The target is a bacterial glyoxalase-like domain-containing protein, and the sequence used may cover only one domain of it. The binder is a nanobody.

Target sequence: MTQVARRMGAVFVDRCSQSWIVRDPDGNFWILPSAADGWRRRQPYDADKSDHLEPVPAHYRTMLGLPF

Starting nanobody: QVQLQESGGGTVQPGGSLKLSCSAAPEAGYTILAMGWFRQAPGQEREFVAGIRGSSGSTYYADSVKGRFTISRDNAMNAVYLQMNSVKAEDTAVYYCAALFYDVEKKGLDDPDYWGQGTQVTVSS

Co-folded model of the target and the binder:
């Protein structure tokens, strides 16, 4: 994972689990649970699985309730 | 290929109400991860209005519409609605539906940059 290619706040779907995955501005990856308050209940995502990630267009980020 | 069909736009007086609809008709083997509404007023960038996540039904609203607009979903019809109450002149815009589809067979997103055609809402006295 390169610092140069990273955009501030990015959204993905994990192809295997279909979970929403978020990269925060510090470069940490999180699983957003399907329940309400997903950001509050986020869990760490293993960055070694980053080849499972499919990028989601940035405009869908607004639907996730993120603080960034 | 997935289609989005928007309807319900029109002219409404300030303080009035209007309900927008967006239907998705995905083929078998697709799931809808999110649906939502965006709008674009003349001379401005397209902005988020309201969204709903497909799995939990969690809803999100832009601050400018909170308390006035309500997004809802009909799971049986794969449709999303935007109830617009207490409308203001500032709500005049083309409203776009967007939906994020996951293709279970291909294990990937289907046409994730797709937008609906838009429906005009005009608030005028």
């Amino acid at each position: 994972m390169t610092q140069v290619a990273r955009r501030m706040g990015a959204v993905f779907v994990d192809r295997c689990s279909q979970s929403w995955i978020v990269r925060d501005p510090d470069g940490n990856f999180w699983i957003l649970p399907s329940a309400a308050d997903g950001w509050r209940r986020r869990q760490p995502y293993d960055a070694d699985k980053s080849d499972h990630l499919e990028p989601v267009p940035a405009h869908y980020r607004t639907m996730l309730g993120l603080p960034f | 290929q997935v289609q989005l069909q928007e309807s319900g736009g029109g002219t409404v007086q300030p303080g009035g109400s209007l309900k927008l609809s967006c239907s998705a008709a995905p083929e078998a083997g697709y799931t809808i991860l999110a649906m939502g509404w965006f709008r674009q007023a003349p001379g401005q960038e397209r902005e988020f209005v309201a969204g709903i996540r497909g799995s939990s039904g969690s809803t999100y609203y832009a601050d400018s519409v909170k308390g006035r607009f309500t997004i809802s979903r009909d799971n049986a019809m794969n449709a999303v609605y935007l109830q617009m109450n207490s409308v203001k002149a500032e709500d005049t815009a083309v409203y776009y539906c967007a939906a994020l589809f996951y293709d279970v067979e291909k294990k990937g997103l289907d046409d994730p940059d797709y937008w609906g055609q838009g429906t005009q809402v005009t608030v005028s006295s």

The site combines target strand residues Val13, Gln18, Trp20 and Glu54, a helix bearing His59, Tyr60, Thr62 and Met63, and neighbouring loops. Numbering is sequential along each chain and follows no antibody scheme. All structures and outcomes are computed, so statements about binding describe predicted interface quality without experimental support. Each mutant is made from and compared with the reference, the best design so far, and its swaps are discarded unless stated otherwise.

## Mutant 1: L109I

Binder Leu109 in CDR3 rests against target Glu54 and Val56, and its backbone hydrogen-bonds to Glu54. The swap is predicted to be deleterious. Ile109 touches target Val13 and Glu54 but loses Val56 and the hydrogen bond, perhaps because branching nearer the backbone shifts the loop.

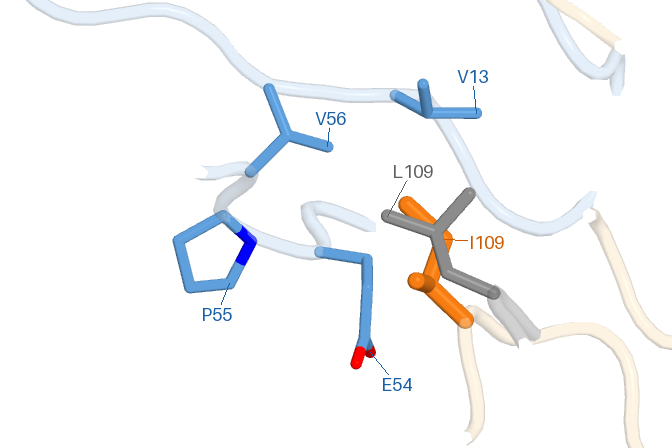
L109I near target Val13, Glu54 and Val56, with the old side chain gray, the new one orange and target residues blue. Throughout, dashed lines are the polar contacts of just the one model drawn; the text follows the consensus of the predictions, so the two can differ.

## Mutant 2: L100R

Binder Leu100 in CDR3 nestles among target Trp20, Val56 and Tyr60, with a backbone hydrogen bond to the tyrosine. Predicted affinity is far lower with arginine. No reliable binding pose emerges, probably because this hydrophobic cluster cannot accommodate a long, charged side chain.

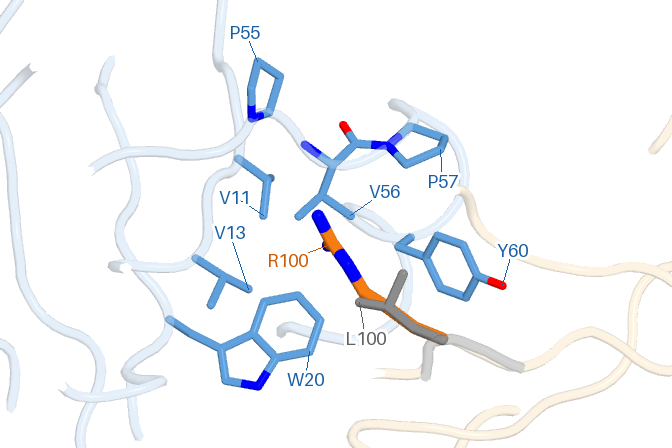
L100R overlaid on the reference pose, among target Trp20, Val56 and Tyr60.

## Mutant 3: Y102R

Binder Tyr102 in CDR3 contacts target Val13 and Gln18 and hydrogen-bonds to the Arg15 backbone. The mutant comes out behind in the prediction. Arg102 instead forms a salt bridge with target Glu54, which loses its bond to binder Leu109. The ion pair apparently does not repay the lost ring contacts.

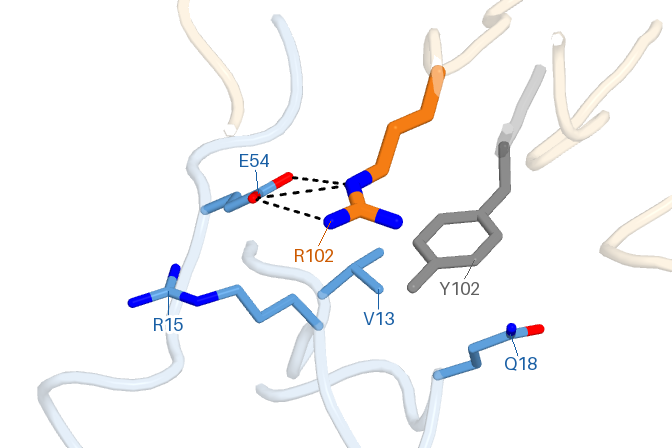
Y102R with target Val13, Arg15, Gln18 and Glu54.

## Mutant 4: R53Y

Binder Arg53 in CDR2 lies against target Trp20 and Leu64 and hydrogen-bonds to the backbone of Pro33 and Ala35. Tyrosine is predicted to be strongly deleterious. The nanobody cannot be placed confidently, suggesting that a rigid ring is no substitute for arginine's reach and multiple hydrogen-bond donors.

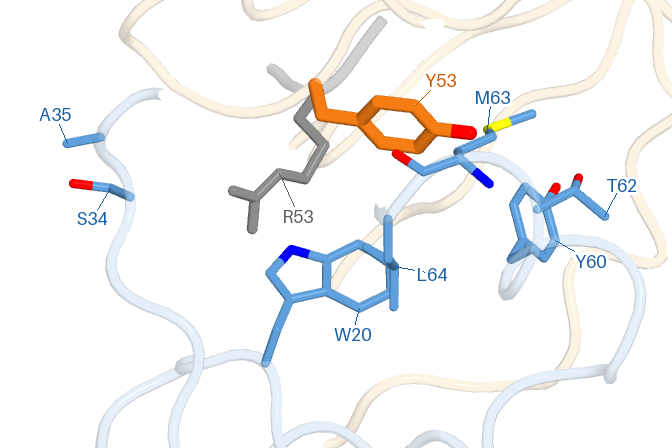
R53Y overlaid on the reference pose, near target Trp20, Ala35 and Leu64.

## Mutant 5: T31S and L100N

Binder Thr31 in CDR1 grazes target Gln18, while binder Leu100 meets target Trp20, Val56 and Tyr60. The pair falls far behind in the prediction, with no dependable pose. A polar amide in the hydrophobic cluster is the likelier cause, although neither swap is tested alone.

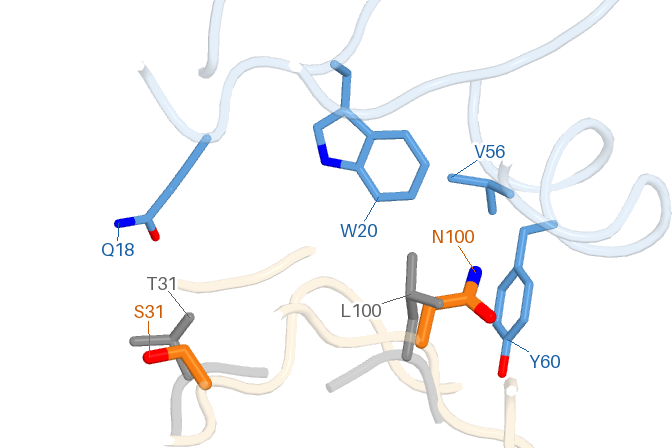
T31S and L100N overlaid on the reference pose, with target Gln18, Trp20, Val56 and Tyr60.

## Mutant 6: P112Y

Binder Pro112 in CDR3 sits against target Pro57. The swap is predicted to be neutral. Tyr112 finds no lasting partner, and contacts elsewhere are both gained and lost, so the proline contact appears dispensable here.

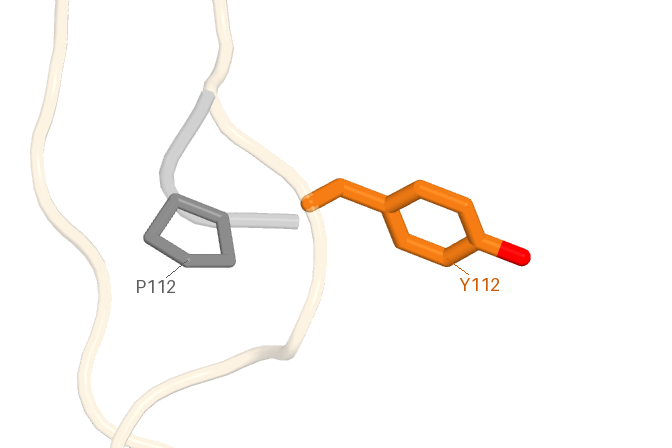
P112Y, with the reference binder overlaid on the mutant pose and no target residue close enough to draw.

## Mutant 7: S55G

Binder Ser55 in CDR2 has no consistent contact with the target. Predicted affinity is essentially unchanged. Glycine is likewise unengaged, which may explain the tolerance, although binder Ser58 now touches target Ala36.

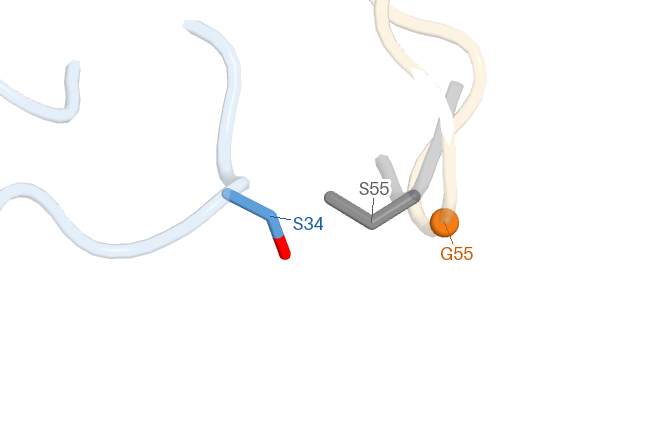
S55G near target Ser34.

## Mutant 8: L100I and Y102N

Binder Leu100 occupies the cluster around target Trp20, and binder Tyr102 reaches target Val13, Arg15 and Gln18. Together the swaps are predicted to be highly deleterious. The pose becomes uncertain; altered branching, loss of the ring or both could be responsible.

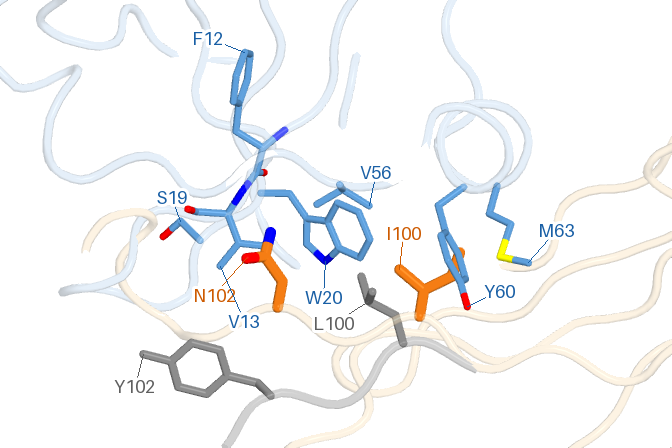
L100I and Y102N overlaid on the reference pose, with target Val13, Trp20, Val56 and Tyr60.

## Mutant 9: G36W and R53M

Binder Gly36 in CDR1 only brushes target Met63, while binder Arg53 bonds to the backbone of target Pro33 and Ala35. Predicted affinity is much lower, and no convincing complex results. Tryptophan may crowd the helix, and methionine cannot donate arginine's hydrogen bonds, but the effects cannot be separated.

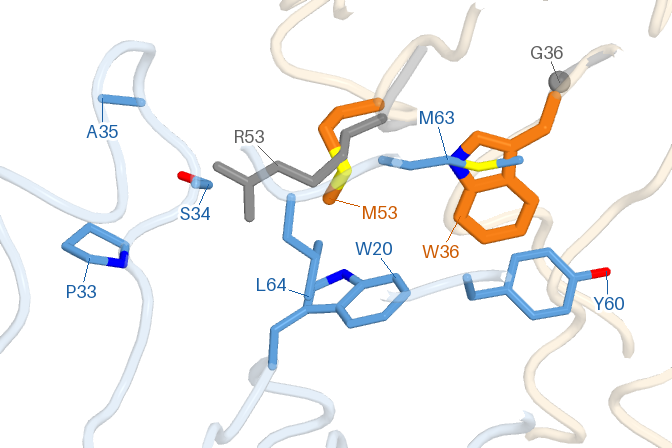
G36W and R53M overlaid on the reference pose, near target Pro33, Ala35 and Met63.

## Mutant 10: Y60F and G108T

Binder Tyr60 in CDR2 covers target Met63, Leu64 and Gly65, and binder Gly108 in CDR3 just reaches target Glu54. The mutant comes out ahead in the prediction and becomes the reference. Phe60 keeps the same packing and Thr108 hydrogen-bonds to Glu54, while binder Arg53 loses its bond to target Pro33. The threonine's new bond plausibly helps, but the gain can be credited only to the pair.

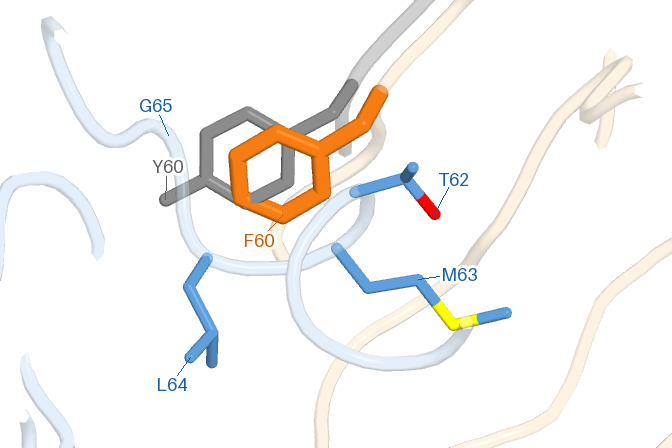
Y60F beside target Met63, Leu64 and Gly65.

## Mutant 11: L100F

Binder Leu100 still contacts target Trp20, Val56 and Tyr60 in the new reference. Phenylalanine is predicted to be severely deleterious and yields no trustworthy pose. Hydrophobicity alone therefore seems insufficient, and the cluster probably selects for leucine's size and shape.

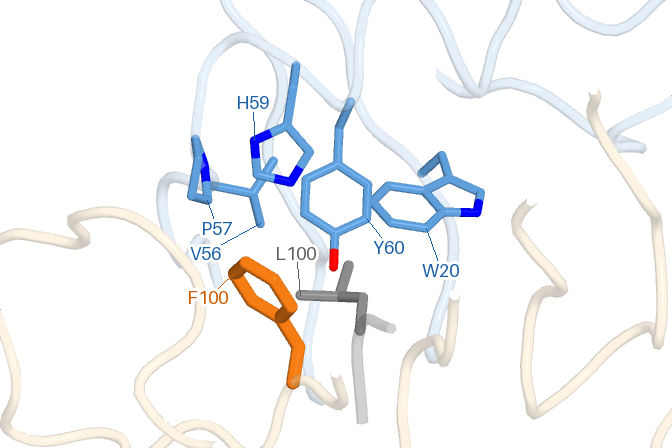
L100F among target Trp20, Val56 and Tyr60.

## Mutant 12: Y102I and P112A

Binder Tyr102 now lies against target Arg15 and Gln18, bonding to the Arg15 backbone, and binder Pro112 touches target Pro57. The prediction puts this mutant far behind. Ile102 makes only glancing contact, Ala112 disengages, and binder Thr108 and Leu109 lose their hydrogen bonds to target Glu54. Since P112Y is neutral, losing the ring is the stronger suspect, though alanine may contribute.

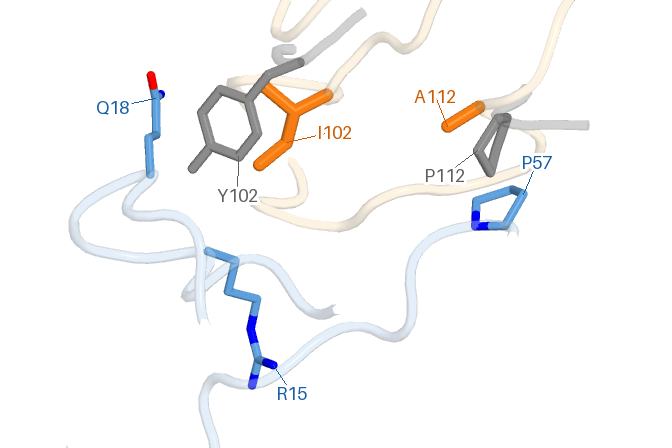
Y102I and P112A with target Arg15, Gln18 and Pro57.

## Mutant 13: G51W

Binder Gly51 in CDR2 makes marginal contact with target Met63. With tryptophan, predicted affinity is far lower. The complex has no well-defined pose, probably because there is no room for an indole beside the target helix.

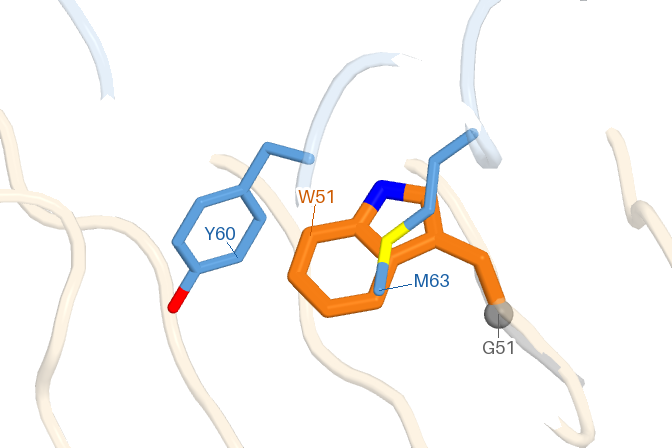
G51W overlaid on the reference pose, beside target Tyr60 and Met63.

## Mutant 14: Y102F

This swap removes the hydroxyl of binder Tyr102, which contacts target Arg15 and Gln18 and bonds to the Arg15 backbone. It is predicted to be beneficial and joins Y60F and G108T in the reference. Phe102 gives up the hydrogen bond but retains both neighbours and adds target Val13. Binder Ser56, Ser58 and Leu109 also gain packing against target Ser34, Ala36 and Val13, respectively. Aromatic packing thus seems to matter more here than the polar bond.

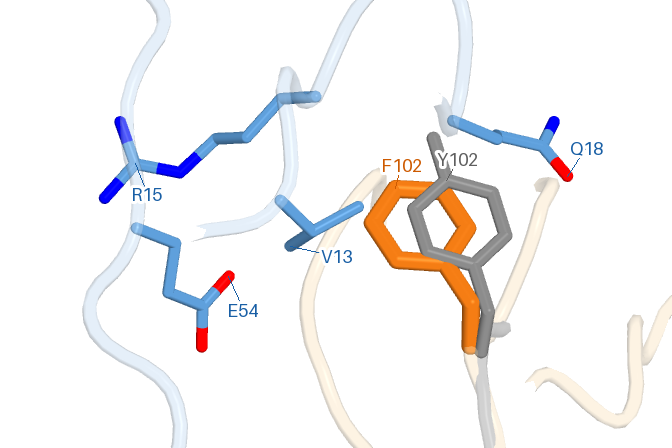
Y102F with target Val13, Arg15 and Gln18.

## Mutant 15: L33N and F60Y

Binder Leu33 in CDR1 leans on target Val13 and Trp20, and binder Phe60 spans target Met63 to Gly65. Predicted affinity is lower for the pair. Asn33 only skims its neighbours, while the restored binder Tyr60 touches target Ala36 and Met63 and bonds to the Ala35 backbone. Binder Arg53 moves its hydrogen bond from there to target Leu32. Weaker hydrophobic packing at binder position 33 is a plausible cause, but the reversion may share responsibility.

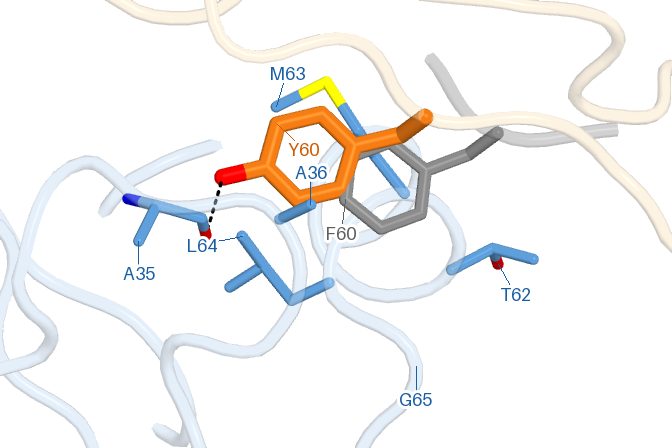
F60Y near target Ala35, Ala36 and Met63.

## Mutant 16: R53S and F60Y

Binder Arg53 bonds to the target Ala35 backbone and touches Leu64, while binder Phe60 covers target Met63 to Gly65. The mutant comes out far behind in the prediction, without a credible pose. Serine is probably too short to replace arginine, although its effect is not isolated from the reversion.

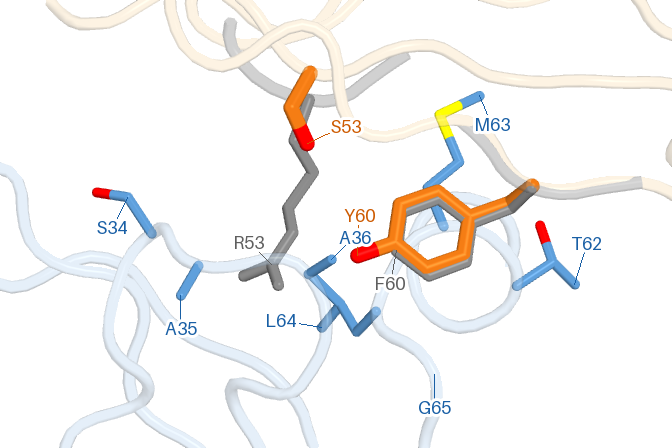
R53S and F60Y overlaid on the reference pose, with target Ala35, Met63 and Leu64.

## Final design

The best design is mutant 14, carrying Y60F, Y102F and G108T. It comes out far ahead of the starting nanobody in the prediction, and its interface is modelled with moderate confidence.

Final sequence: QVQLQESGGGTVQPGGSLKLSCSAAPEAGYTILAMGWFRQAPGQEREFVAGIRGSSGSTFYADSVKGRFTISRDNAMNAVYLQMNSVKAEDTAVYYCAALFFDVEKKTLDDPDYWGQGTQVTVSS

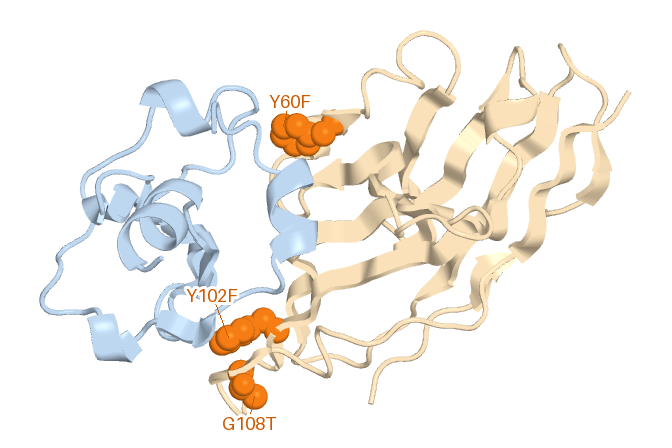
The final complex, with the target pale blue, the binder pale orange and side chains that differ from the start as orange spheres.

The predictions favor closely fitted hydrophobic side chains: binder Leu100 among target Trp20, Val56 and Tyr60, binder Phe102 against target Val13, Arg15 and Gln18, and leucine rather than isoleucine at binder position 109. Binder Leu33 and Phe60 fit this pattern, although they are varied only in pairs. The binder's framework residues Phe38, Phe48 and Trp115 line the target helix but remain untested.

Among polar contacts, the predictions favor binder Arg53 reaching the target backbone at Ala35, and possibly binder Thr108 bonding to target Glu54. Binder positions 55 and 112 tolerate the single swaps tried. The changes to avoid in the binder are charge or extra bulk at position 100, loss of the ring at 102, replacement of Arg53, and a large side chain at Gly51 or, less certainly, Gly36.